# Substitutions in a nanobody against an Asticcacaulis endonuclease domain

A lone tyrosine on a β-strand stands out among the charged, polar and aliphatic residues of this site on an endonuclease domain-containing protein from Asticcacaulis machinosus. Every structure here, and every gain or loss in binding, was computed rather than measured.

Target sequence: MTNDMRCAAKALRADMSLPEMLVWTRLKQRIIGRPVFRRQYPIGPYVADFYCSRARLVIEIDGMAHDIGDRPERDIIRDKWLRDKGLEVYRIQATDVLANPVEVVEGIIVVTLNRLKLFTP

Starting nanobody: DVQLVESGGGLVQPGGSLRLSCAASESSFSNYYMAWYRQGPGEQRELVAVISGSGETLYADSVKGRFTISRDNAKNMVYLLMSNLRPEDTAVYYCNRPGGRPWGQGTQVTVSS

Computed backbone of the complex, before any changes:
Amino acid sequence: MTNDMRCAAKALRADMSLPEMLVWTRLKQRIIGRPVFRRQYPIGPYVADFYCSRARLVIEIDGMAHDIGDRPERDIIRDKWLRDKGLEVYRIQATDVLANPVEVVEGIIVVTLNRLKLFTP
Amino acid sequence: DVQLVESGGGLVQPGGSLRLSCAASESSFSNYYMAWYRQGPGEQRELVAVISGSGETLYADSVKGRFTISRDNAKNMVYLLMSNLRPEDTAVYYCNRPGGRPWGQGTQVTVSS
């Protein structure tokens, strides 16, 4: 059974989309030097897919099945609200996660660690 | 699907400069982080520089102070200005969204005397 198949089974049990589970499985690991992330974290009127408070970084997976309606316009309003609060949005395509979750998570970690330099003396 | 076309590579002497370009076909380009990667002979592809949609930049330690990433959202272009090039910068350079697929063909940079 591939790692993707194991994640699909876990996502079904946790009521979590496959792209979300593929990212979360890798982000939640306790590795020295890795920033701490929260999943499904409420921020004002919104719920972030993943969030790192120290880096002030919201991570959003686009193209998941639960997204409906006027998505581009809602994204503009949401992202502006978040940025007005000092947060940055790192937007990821679900198809990128499905194709190469390891590289996606590596990108998340690099962006997060470099943003931490902006907020720590 | 996004198509990515890298250009601007070439042969350059140590200490020289090159400017790489990346043309992307993505219509919502300004919403995404874009990145440059490189892959040297027998090596894995490594992240070199990242730029957010708003223009915030991040660099690998090996290139900090020598490379500058920039973007032109109106033209869907990403650039990498490489200065003070060293032989260890020799690689095929690729642009993409971090973790994105597919990859373009890349552009070869060769630094040798």

Residues are numbered sequentially along each chain, without an antibody numbering scheme. The starting nanobody, which could not be placed reliably on the target, was the first working design.

## Y33N

Y33N, in the binder's CDR1, reduced predicted binding. A large aromatic side chain became a small amide, but neither version settled into a dependable pose, so no contact explained the difference.

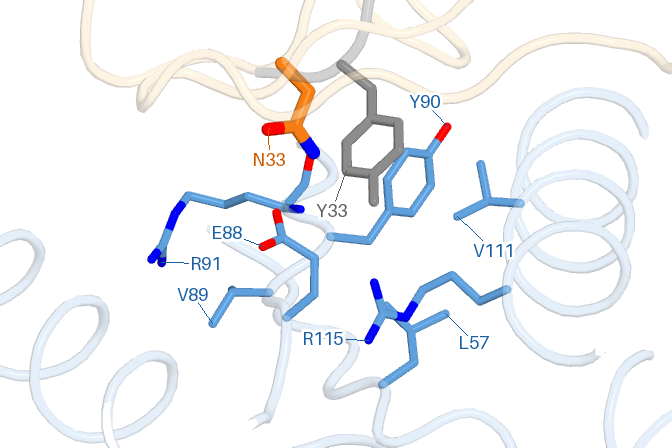
Y33N near target E88, Y90 and R91, with the old side chain in gray, the new one in orange and target residues in blue. Each close-up shows one of several predicted models, with close polar atoms joined by dashes; some don't hold up in repeat predictions, and the text doesn't count them.

## Y32K

With Y32K, one position earlier in CDR1, the modelled interaction got weaker. Lysine brought a flexible, positively charged chain in place of the ring, and the binder's position remained uncertain.

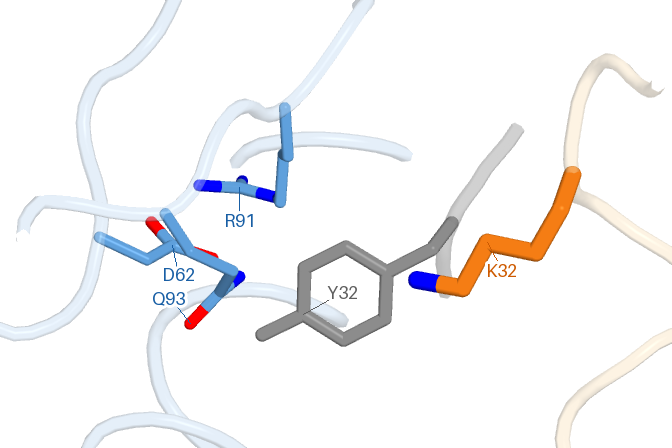
Y32K with target D62, R91 and Q93.

## Y33R

Y33R was predicted to weaken binding. Arginine offered reach and a positive charge, but the complex was too poorly defined to assign it a partner.

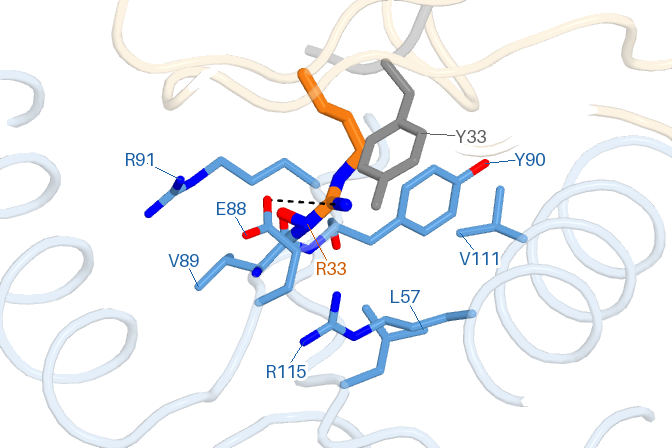
Y33R with target E88, V89, Y90 and R91.

## G99K

G99K, in CDR3, was expected to reduce affinity. It put a long side chain where there had been none, again without yielding a trustworthy pose.

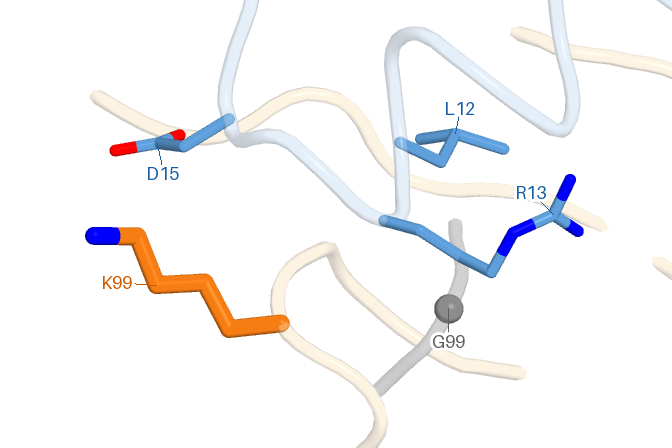
G99K near target L12, R13 and D15, with the old binder laid onto the new pose.

## Y32W and Y33H

Together, Y32W and Y33H reduced predicted binding. Both CDR1 positions kept a ring, one larger and one smaller. Docking remained unresolved, and their effects could not be separated.

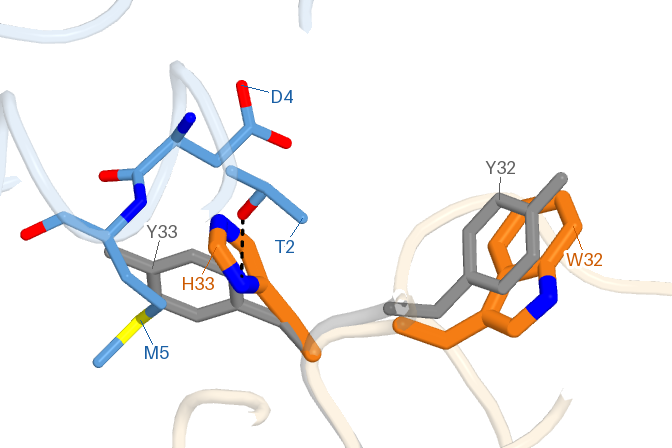
Y32W and Y33H near target T2, D4 and M5, with the old binder laid onto the new pose.

## G99S

The modelled interaction weakened with G99S. Even a small side chain restricts the backbone more than glycine does, although no reliable structure showed whether that mattered. The starting nanobody remained the working design.

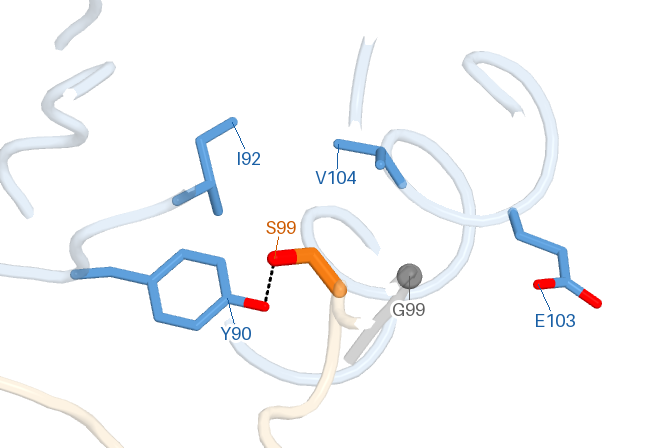
G99S with target Y90, I92, E103 and V104.

## L58Y

L58Y, in CDR2, improved predicted binding. The binder now took up a credible pose, with the new tyrosine resting against target N114, R115 and L118 along a helix. A broad ring with a polar tip plausibly suited this mixture of polar groups and hydrocarbon better than leucine did. This became the working design.

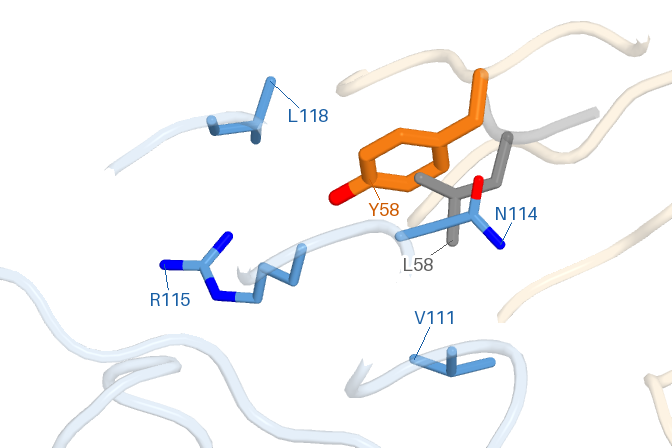
L58Y with target V111, N114, R115 and L118.

## S54H and E56Q

The CDR2 pair S54H and E56Q was predicted to strengthen binding greatly. Histidine kept the hydrogen bond that serine had made to target E88 and also lay against target R83. At binder position 56, glutamate's salt bridge to target R115 became a glutamine hydrogen bond, and contact with target L118 disappeared.

Elsewhere, binder Y33 gained a hydrogen bond to target E88 while binder S52 lost one. Binder L47 and V50 met target V110 and V111, respectively, and binder N31 left target R91. The added hydrophobic contact may have helped, but neither substitution could be credited alone. Both entered the working design.

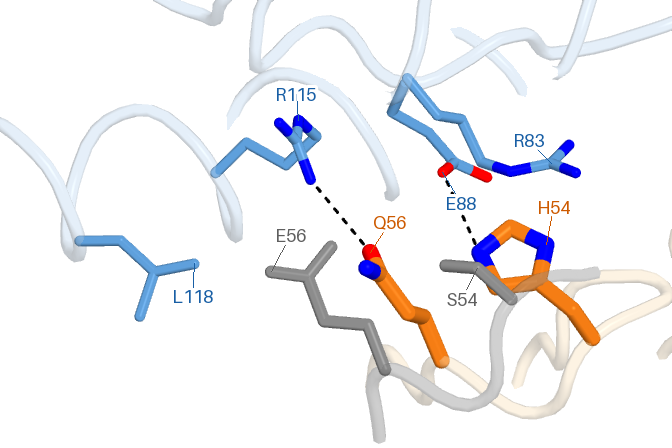
S54H and E56Q with target R83, E88, R115 and L118.

## Y32K with the substituted CDR2

Y32K, made on the new working design, reduced predicted binding. The tyrosine had hydrogen-bonded to target D62 and lain across target R91, I92 and Q93, whereas lysine only grazed Q93. The flexible chain apparently could not replace the ring's surface or its well-placed hydroxyl.

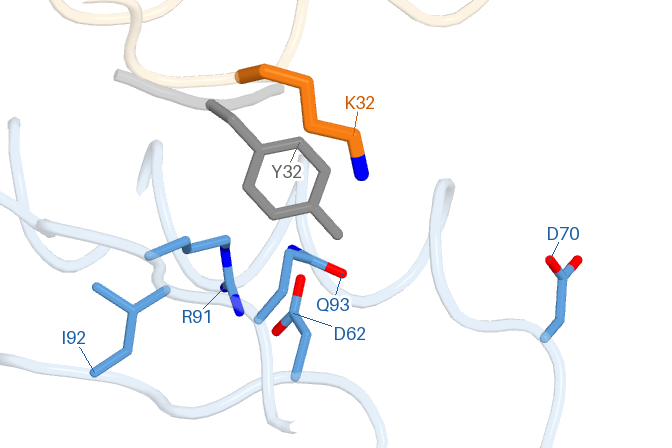
Y32K with target D62, R91, I92 and Q93.

## Y33T

Y33T weakened the modelled interaction. The tyrosine had contacted target E88, Y90 and V111, with hydrogen bonds to E88 and the backbone of target V89. Threonine retained only contact with Y90, probably because it gave up reach without forming a replacement hydrogen bond. Binder Q56 lost its bond to target R115 and moved against E88, to which binder Y58 now hydrogen-bonded. Y33 stayed in the working design.

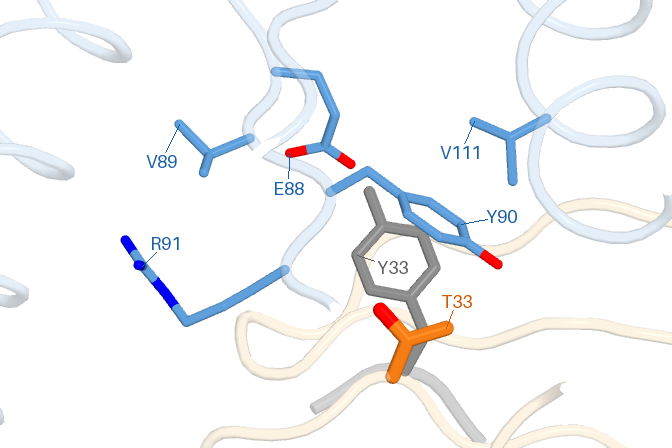
Y33T with target E88, V89, Y90, R91 and V111.

## Y32P and P98S

Combining Y32P in CDR1 with P98S in CDR3 sharply reduced predicted binding, and the pose became unreliable. Binder Y32 had engaged target D62 and the R91–Q93 stretch, while binder P98 had only brushed target Y90, D96, E103 and V104. Adding one proline and removing another could have reshaped both loops, so the loss could not be assigned to either alone.

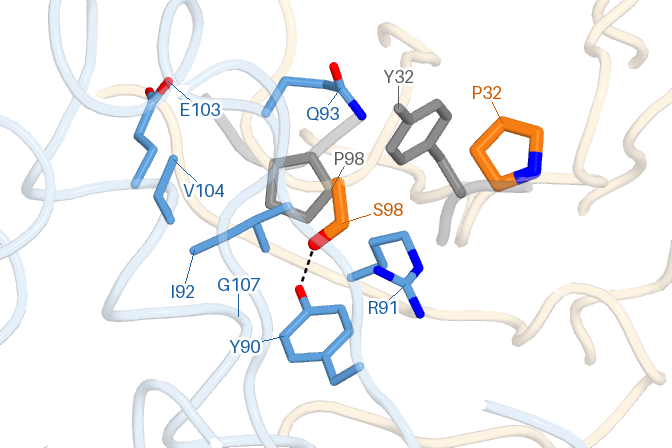
Y32P and P98S with target Y90, R91, Q93, E103 and V104.

## G99D

G99D was expected to reduce affinity greatly. The glycine had sat lightly against target D96, A99, N100, E103 and V104, and with aspartate the binder lost its defined placement. Repulsion from D96 and E103 was plausible. However, lysine and serine had also fared worse here in the starting nanobody, so the loop may simply have needed glycine's small size or flexibility.

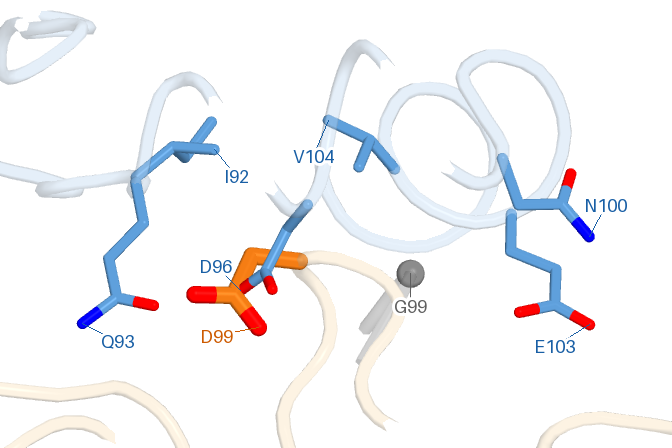
G99D near target D96, N100, E103 and V104, with the variant laid onto the earlier design's pose.

## S52T

Predicted binding was reduced by S52T in CDR2. Both serine and threonine made only glancing contact with target E88, but the surrounding hydrogen bonds changed. Binder Y58 gained one to E88, binder Y33 lost its own, and binder Q56 let go of target R115. The extra methyl may have nudged its neighbors, though its own contacts did not explain the result.

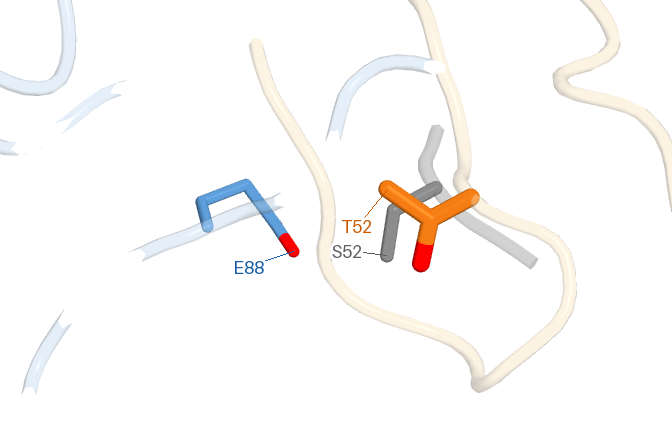
S52T with target E88.

## Y32E and Y59F

With Y32E and Y59F, the modelled interaction got much weaker. Glutamate at binder position 32 lost the bond to target D62 and only skimmed target Q93, much as lysine had. Phenylalanine at binder position 59, in CDR2, preserved the backbone hydrogen bond to target N114. Binder V50 and Q56 also parted from target V111 and R115, respectively.

The contacts pointed toward loss of the Y32 ring, perhaps worsened by an acid near D62, but a cost from Y59F could not be excluded.

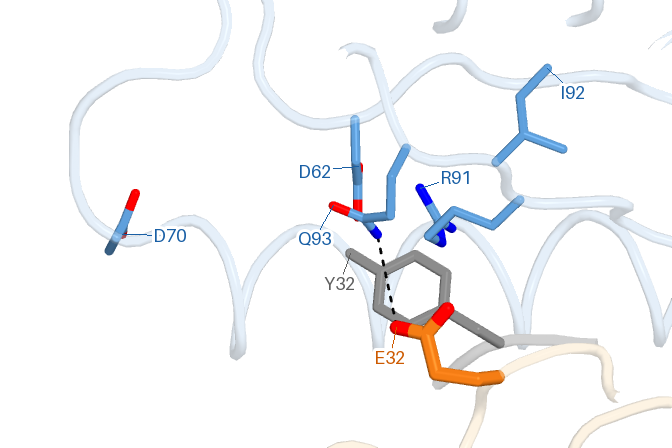
Y32E with target D62, R91, I92 and Q93.

## G99L and G100N

G99L and G100N together were predicted to weaken binding substantially. These CDR3 glycines had lightly touched the region around target D96. The binder adopted a different pose, with the leucine against target E106 and I109 and the asparagine lacking a steady partner. Two added side chains may not have fitted the earlier arrangement. The working design still carried only S54H, E56Q and L58Y.

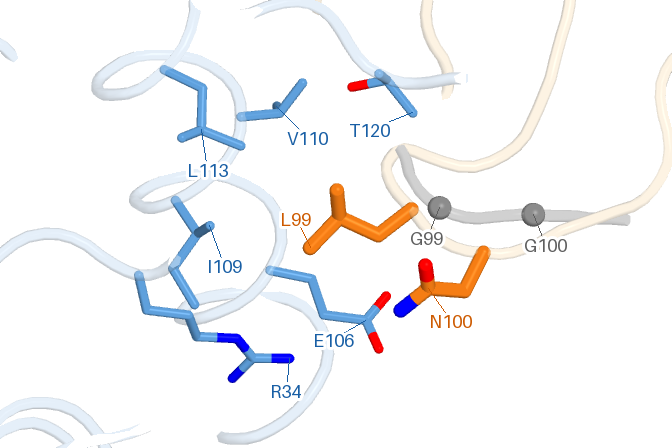
G99L and G100N near target E106, I109 and V110, with the old binder laid onto the new pose.

## Y33N with the substituted CDR2

On this background, Y33N was expected to enhance affinity. Asparagine gave up tyrosine's contacts with target E88, V89 and V111. It stayed against target Y90 and formed hydrogen bonds to that residue and the backbone of target R91. Binder V50 shifted from V111 to Y90, binder H54 gained a hydrogen bond to target R83, and binder R97 met target D96.

The amide, which both donates and accepts hydrogen bonds, seemed to fit the strand in a way threonine had not. Binder Q56 lost its bond to target R115 here too, so that loss alone was unlikely to explain the earlier declines. The same substitution had been unfavorable in the starting nanobody, suggesting that its benefit depended on the pose reached with the new CDR2. N33 joined the working design.

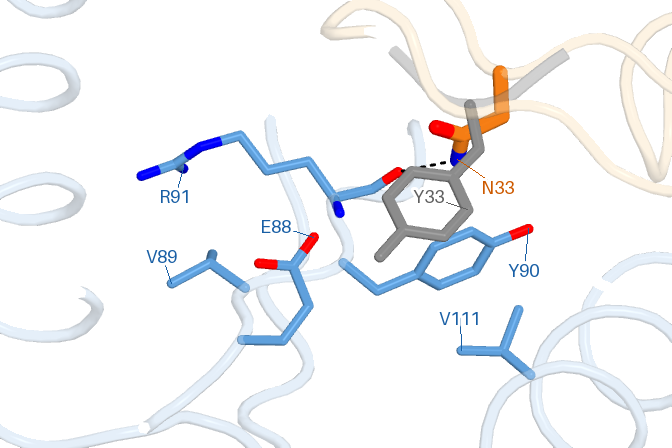
Y33N with target E88, V89, Y90, R91 and V111.

## Y58L

Restoring the original leucine through Y58L greatly reduced predicted binding. The tyrosine had covered target V111, N114 and R115, and without it the binder again had no dependable pose. The other retained substitutions apparently could not compensate for the ring's contact with the helix, and Y58 was kept.

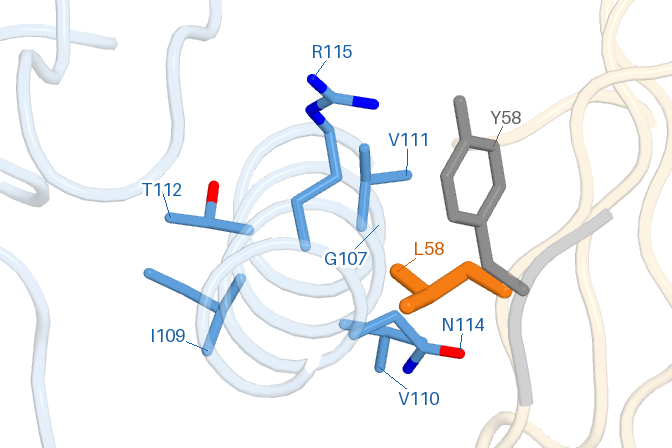
Y58L near target V111, N114 and R115, with the variant laid onto the earlier design's pose.

## The resulting design

The best design carried Y33N, S54H, E56Q and L58Y. Its predicted binding was far stronger than that of the start, with a confidently modelled interface.

Final sequence: DVQLVESGGGLVQPGGSLRLSCAASESSFSNYNMAWYRQGPGEQRELVAVISGHGQTYYADSVKGRFTISRDNAKNMVYLLMSNLRPEDTAVYYCNRPGGRPWGQGTQVTVSS

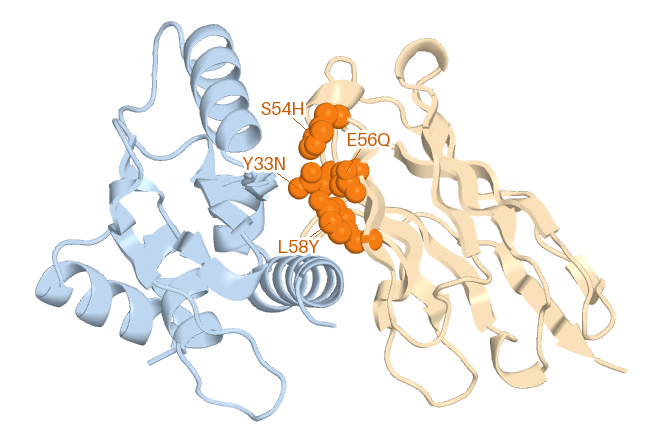
The whole final complex, with the target in pale blue, the binder in pale orange and the side chains that differ from the start as orange spheres.

## What this target wants from a binder

On the helix, the predictions favor tyrosine at binder position 58, against target V111, N114 and R115. This was the best-supported choice, having been tested in both directions. Nearby, the binder's framework L47 met target E106 and V110, and its Y59 backbone bonded to N114. Binder D61 formed a salt bridge with target K117, although binder K64 brought a like charge close to it.

Along the strand, the predictions favor asparagine at binder position 33 once the pose is established, bonding to target Y90 and the R91 backbone, with binder V50 alongside. They favor tyrosine at binder position 32, which ended against target Q93. Histidine at binder position 54 linked target R83 and E88, though it was only tested together with E56Q.

Facing the acidic patch, the favored CDR3 keeps its glycines and arginines. Binder R97 and R101 formed salt bridges with target D96 and E103, respectively, and both R101 and the binder's G99 backbone bonded to target N100. The arginines were never varied.

The predictions argue against leucine at binder position 58, charged side chains at 32, threonine at 33 or 52, and added side chains at 99.